A lysine flanked by two methionines, the residue that normally carries biotin, marks this site on the biotinyl-binding domain of mitochondrial acetyl-CoA carboxylase from Saccharomyces cerevisiae.

Target sequence: LEAELNPTQVISPTPGKLVKYLVRSGDHVFAGQQYAEIEIMKMQMPLVAKSDGVIELLRQPGSIIEAGDVIAKLT

The binder is a 124-residue nanobody that starts as: QVQLVESGGGLVQAGGSLRLSCAASGFTSDIYIDGWYRQAPGKQRELVAAINSDGDIEYGDSVKGRFTISRGNAKNTVYLQMNSLSVEDTAVYYCARLNIWKTPGGTIDFQMYWGQGTQVTVSS

The two are predicted to dock like this:
């Protein structure tokens, strides 16, 4: 809920391991565009942008992510 | 209408045990992850234990060897057996389910659902 009230923060909705990014910091993304892949208990899950904007990535691949962690900014 | 209801929390002396239960109802997905999370005052919510629909299990580092997650498939219930409790285990414990499905367009979508929480207090 807090993530939806702060449009510049991209928060992981689930725990997991950040596997890879499909975009680079500074790229423009569109709503619905997959920007990353997260692994949750051996399942690969797409992380998709919720709005248009320029993305800044804040975590490195391989990082362990908790639900609610800020992983990117979208401006 | 989906629902998660926790029970089994309470006050327990250090070294003691508690068993938490989480009843899930109204869910229709075949793919999901059930879990227990906890939040102590002033701290971030953290994973305690998780069990997916295939039966794979994961534990948080601070509870390994002391806590056990299990599932009663016939009753759609997830349990957390907590042994060797210490004051650091004091927190509100939340049951959670991550539902996962494929959209008609072939992509993966998911939704996290939370229970209201049950208080566990460990006294010294």
């Amino acid at each position: 809920l807090e993530a939806e009230l702060n449009p510049t923060q991209v928060i992981s909705p689930t725990p997991g391991k950040l596997v890879k990014y499909l975009v680079r910091s500074g790229d423009h993304v569109f709503a619905g565009q997959q920007y990353a892949e997260i692994e949750i208990m051996k399942m690969q899950m797409p992380l998709v942008a919720k709005s248009d904007g320029v993305i800044e990535l804040l975590r490195q691949p391989g990082s362990i992510i908790e639900a609610g962690d800020v992983i990117a900014k979208l401006t | 209408q989906v629902q998660l209801v926790e029970s089994g929390g309470g006050l327990v002396q250090a070294g003691g045990s508690l068993r938490l239960s989480c009843a899930a109802s109204g869910f229709t997905s075949d793919i999901y992850i059930d879990g227990w999370y906890r939040q102590a005052p002033g701290k971030q919510r953290e994973l305690v234990a998780a069990i997916n629909s295939d039966g794979d299990i994961e534990y948080g580092d601070s509870v390994k060897g002391r806590f056990t997650i299990s599932r009663g498939n016939a009753k759609n219930t997830v349990y957390l057996q907590m042994n060797s409790l210490s004051v650091e285990d004091t927190a509100v414990y939340y049951c959670a389910r991550l539902n996962i499905w494929k959209t008609p367009g072939g992509t993966i979508d998911f939704q996290m659902y939370w229970g209201q929480g049950t208080q566990v207090t460990v006294s010294s």

Every structure and effect on binding here is a prediction model's estimate, presumably sensible but not measured. Numbering is sequential along each chain and follows no antibody scheme.

At the start, binder I33 in CDR1 rests against target I40, M41 and M43, while A50 and N52 in CDR2 also meet that M41. Framework Y37 touches target P15. In CDR3, L98, I100, I108 and F110 together cover target P13, T14, M43, M45, P46 and L47.

## Trial 1

What does I33V/D56Y do in CDR1 and CDR2?

Predicted affinity stays about the same. The shorter V33 keeps target M41 and picks up P13, but gives up I40 and M43. Binder Y56 lies against target M41 and K42, which the aspartate only grazes. These changes may offset each other, and the starting design remains the current lead.

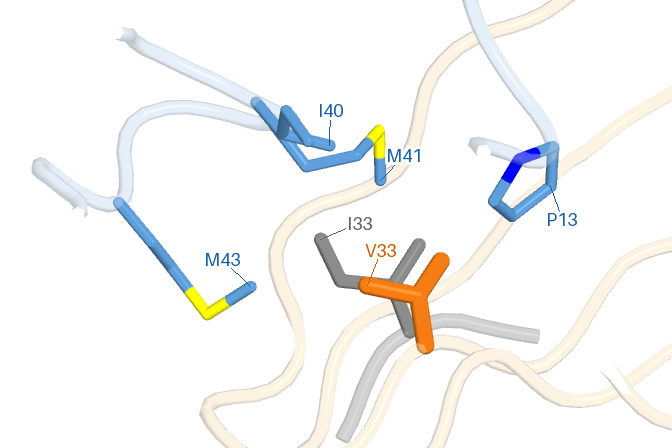
I33V with the old side chain in gray, the new one in orange, and target P13, I40, M41 and M43 in blue. Each close-up shows one of several predicted models, with close polar atoms joined by dashes; a bond that most other predictions lack is treated as absent in the text.

## Trial 2

How does Y32F/I108P fare?

The pair is predicted to be tolerated, without improving on the current lead, and is not kept. Binder Y32 has no steady target contact, while I108 touches target M45 and P46. The variant cannot be placed reliably on the target, so what the proline does there is unknown.

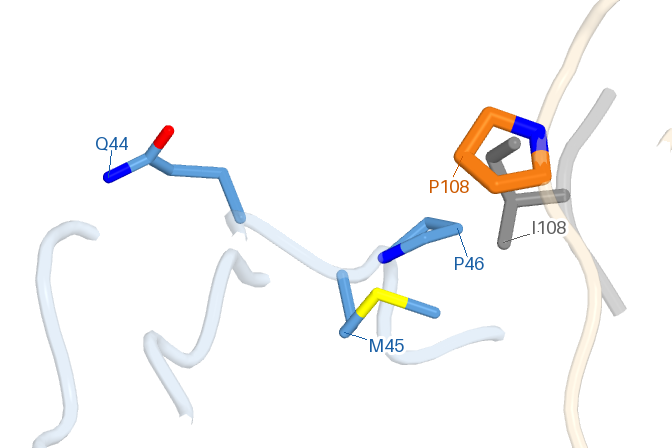
I108P with target Q44, M45 and P46.

## Trial 3

What comes of I33V/I57T/T107P, one mutation in each CDR?

The design is less likely to bind, by the model, and is dropped. Of the original residues, I33 is the most engaged: I57 just brushes target M41, and T107 has no steady partner. Trimming I33 could matter, but the new binding position is too uncertain to reveal a cause.

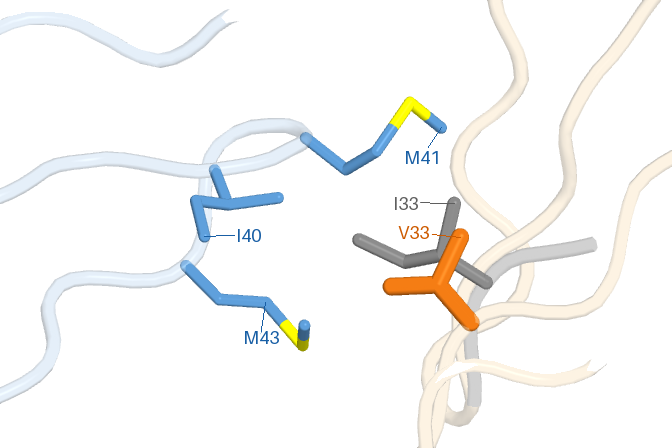
I33V with target I40, M41 and M43.

## Trial 4

What happens with N52D/N99D/F110Y in CDR2 and CDR3?

There is a large predicted gain, and this becomes the current lead. Binder F110 touches target P13, M45 and L47. Tyrosine keeps the first two, trades the leucine for target T14 and P46, and hydrogen-bonds to the P46 backbone. Its ring suits a nonpolar surface, while its hydroxyl can pair with exposed backbone.

Binder D52 stays against target M41, and position 99 still has no steady contact. Elsewhere, binder E58 reaches target M41 and binder M112 reaches target P15. Tyrosine is the likeliest explanation, although the three mutations are not separated.

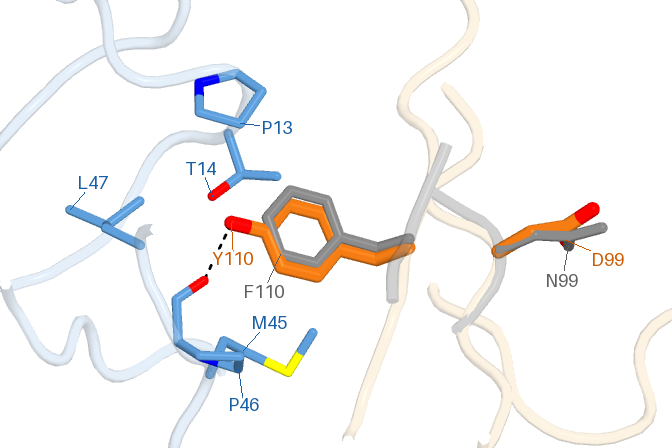
F110Y and N99D with target P13, T14, M45, P46 and L47.

## Trial 5

What is the effect of I31N/D99N, which makes a CDR1 position polar and restores N99?

Predicted affinity is higher, and both mutations are carried forward. Binder I31 only skims target M43, and neither N31 nor either residue at 99 makes steady contact. The nanobody shifts, however: its Y37 and L47 gain target M41, and its E58 gains target K42. Meanwhile, binder A50 and D52 leave target M41, and binder I33 leaves target I40. The benefit may come from this repositioning, and D99 is evidently dispensable here.

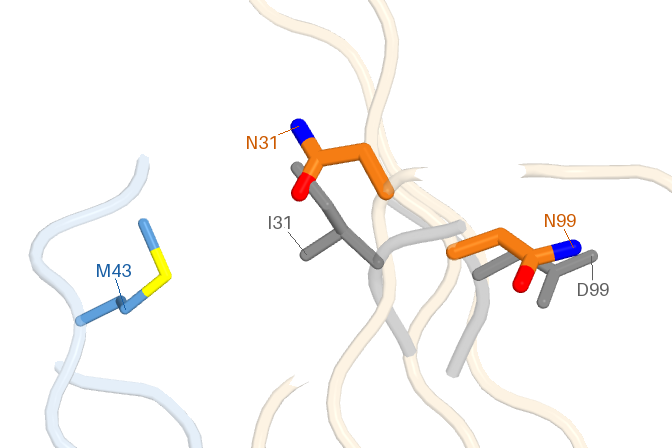
I31N and D99N with target M43.

## Trial 6

How does the design respond to I108P/Y110F in CDR3?

The modelled interaction gets weaker, so the current lead stands. P108 touches target P46 as the isoleucine does. F110 retains target T14, I40 and M45 but loses P46 and the backbone hydrogen bond, and binder M112 slips off target P15. This points to the tyrosine hydroxyl, though a loop stiffened by proline may share the blame.

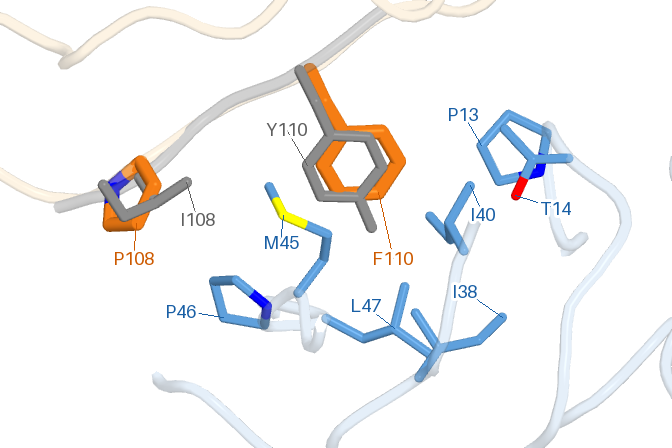
Y110F and I108P with target P13, T14, I38, I40, M45, P46 and L47.

## Trial 7

What if two CDR2 acids trade places in D56E/E58D?

A slight predicted gain makes this the current lead. Binder position 56 has no steady contact either way, and D58 lies against target K42 just as E58 does. Binder I100 loses target M43. An acid is a natural neighbor for lysine, but the contacts do not explain the improvement.

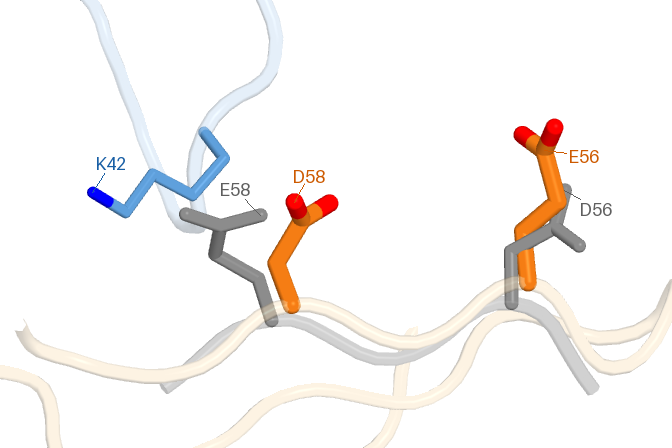
E58D and D56E with target K42.

## Trial 8

What does I100Y/M112I do in CDR3?

It lowers predicted affinity and is set aside. Y100 keeps target M45 and adds M43. At binder position 112, methionine spans target T14, P15 and M41, whereas isoleucine reaches only T14. Among other rearrangements, binder D58 forms a salt bridge with target K42 as binder L47 leaves that lysine. Losing methionine's long, flexible reach may outweigh the additions, or the bulkier Y100 may fit poorly.

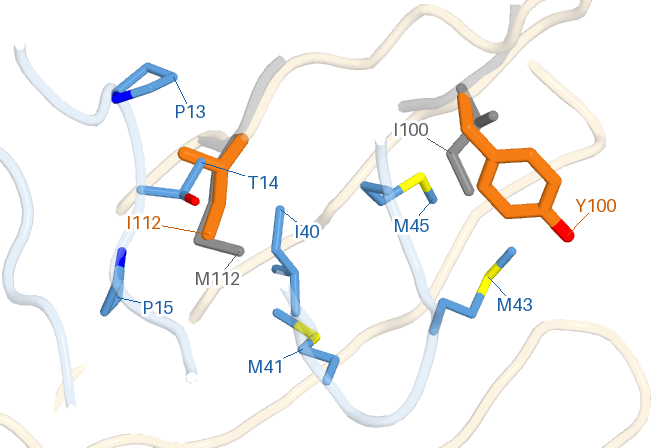
M112I and I100Y with target P13, T14, P15, I40, M41, M43 and M45.

## Trial 9

How does D30S/D58E compare with the current lead?

The result is a predicted loss, and neither mutation stays. Position 30 in CDR1 has no steady contact before or after, and binder E58 still meets target K42. Binder I100 regains target M43, while binder Y110 loses target T14. Together with trial 7, this suggests that the shorter acid suits position 58, though neither trial isolates it.

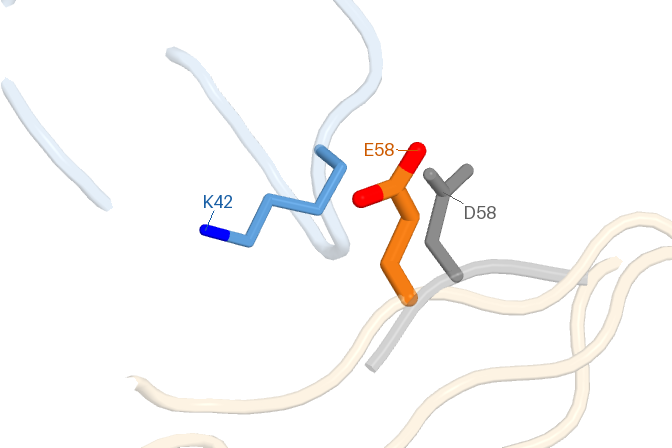
D58E with target K42.

## Trial 10

What about D52N/E56D/W101Y, two CDR2 reversions and a smaller ring in CDR3?

The modelled interaction gets slightly weaker, leaving the current lead in place. None of these positions steadily touches the target in either design, and framework Q44 gains a hydrogen bond to target E66. The contacts leave the small decline unexplained.

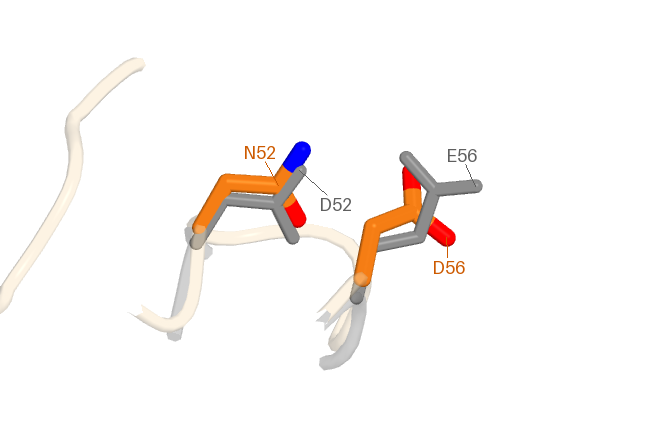
D52N and E56D, with no target residue near enough to draw.

## Trial 11

What follows from I57T/W101Y/T107G?

The combination is predicted to be damaging and is discarded. Binder T57 now grazes target K42, while positions 101 and 107 in CDR3 still lack steady contacts. The lysine changes partners, forming a salt bridge with binder D52 and leaving binder L47 and D58. Binder Q44 hydrogen-bonds to target E66, but binder I108 loses target P46, perhaps because the neighboring glycine loosens the loop. The new polar bonds seem not to repay the lost packing.

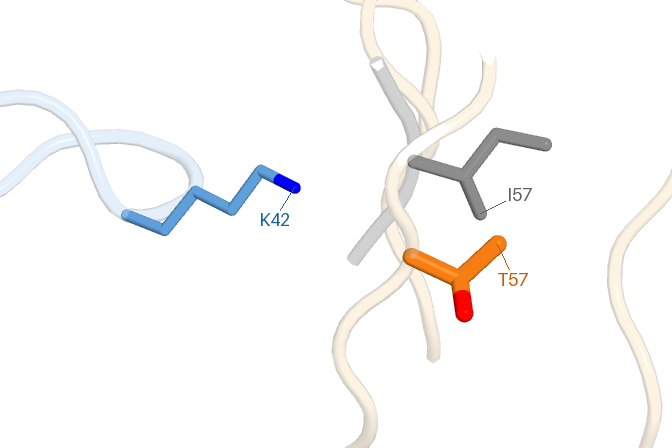
I57T with target K42.

## Trial 12

What does Y32F/E56D change?

Predicted affinity is essentially level, and the current lead is retained. Neither position has a steady target partner before or after, which may explain the tolerance of these conservative mutations. Binder I100 and I108 pick up target M43 and M45, respectively, with no evident benefit.

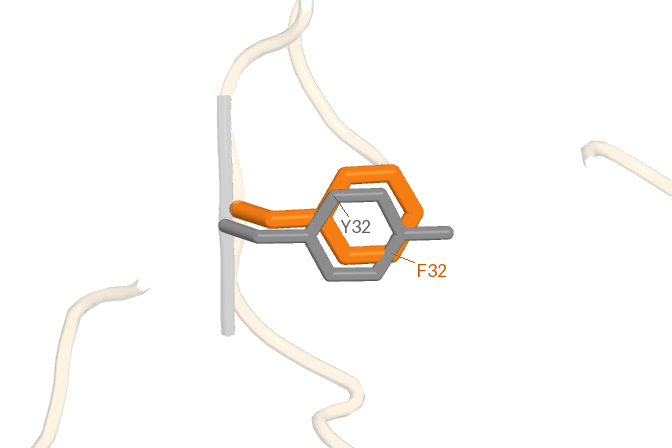
Y32F, with no target residue close enough to show.

## Trial 13

How does D58Y/Y110M turn out?

By the model, this design is far less likely to bind, and it is not adopted. Binder Y58 still touches target K42 but has no charge to complement it. M110 keeps target I40 and M45 while losing T14, P46 and the backbone hydrogen bond. Framework Y37 and L47 also lose target P15 and K42, respectively.

New salt bridges, from binder R45 to target E66 and from binder D109 to target K50, do not rescue it. Removing Y110 is a plausible cause, as in trial 6, but the mutation at 58 may contribute.

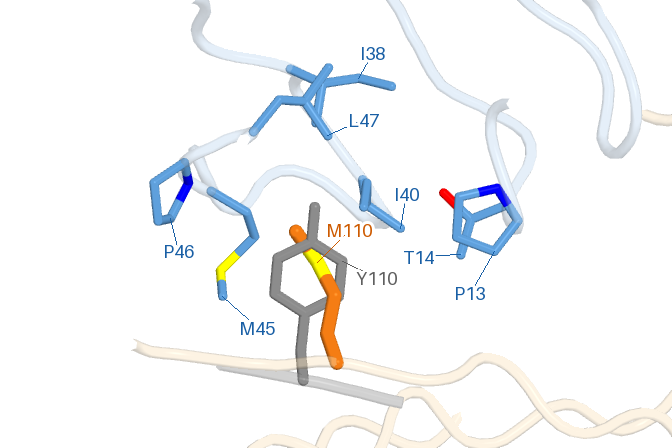
Y110M with target P13, T14, I38, I40, M45, P46 and L47.

## Trial 14

What results from G35W/L98T in CDR1 and CDR3?

Predicted affinity is far lower, and the pair is rejected. In the current lead, binder G35 scarcely reaches target M41, and binder L98 rests on target I40. In the variant, the nanobody sits differently, with W35 against target I40 and M45 and T98 only brushing that M45. The large ring may crowd the original fit, while the small, polar threonine may remove a hydrophobic support.

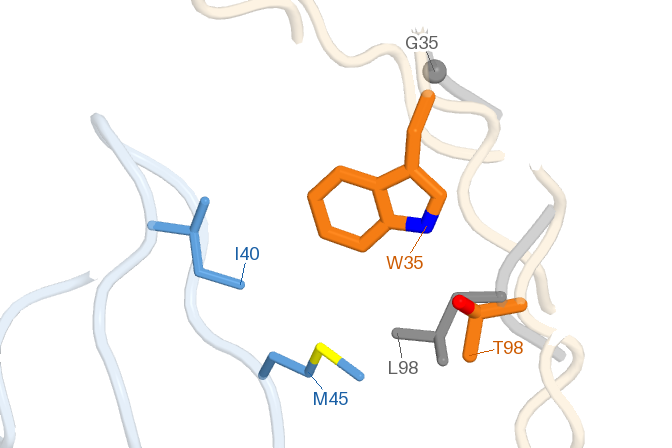
G35W and L98T with target I40 and M45, the old binder overlaid on the new pose.

Which design is best overall?

It is the one from trial 7, carrying I31N/N52D/D56E/E58D/F110Y. It shows a large predicted gain over the start, with an interface modelled at moderate confidence.

Final sequence: QVQLVESGGGLVQAGGSLRLSCAASGFTSDNYIDGWYRQAPGKQRELVAAIDSDGEIDYGDSVKGRFTISRGNAKNTVYLQMNSLSVEDTAVYYCARLNIWKTPGGTIDYQMYWGQGTQVTVSS

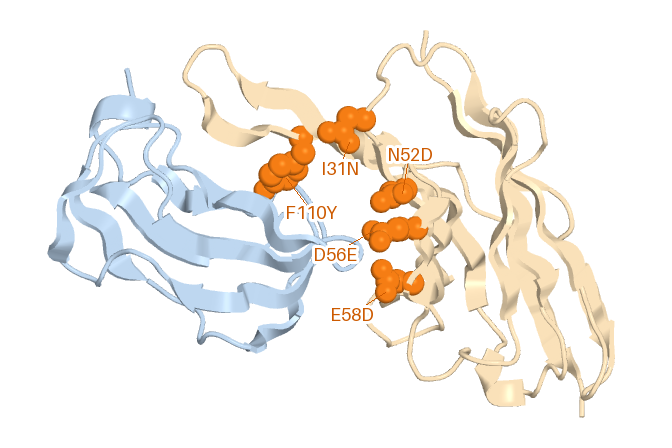
The final complex, with the target in pale blue, the binder in pale orange and the side chains that differ from the start as orange spheres.

What does this target want from a binder?

The predictions favor nonpolar cover over its methionines and prolines, together with a hydrogen bond to the backbone of its P46. Tyrosine at binder position 110 supplies both and is the best-supported choice. Around it, the favored design has a flexible M112 across target T14, P15 and M41. Its aliphatic side chains also cover the target: I33 on M41 and M43, L98 on I40, I100 on M45, and I108 on P46.

The framework takes part too, with aromatic Y37 and W114 on target P15, L47 on target M41 and K42, and Q44 beside target I64 and E66. Next to target K42, a short acid appears preferable at binder position 58.

Bearing in mind that every mutation comes in combination, the predictions argue against replacing binder Y110, shortening M112 while enlarging I100, or pairing bulk at 35 with a small polar residue at 98. They also give no reason to trade existing packing for extra salt bridges.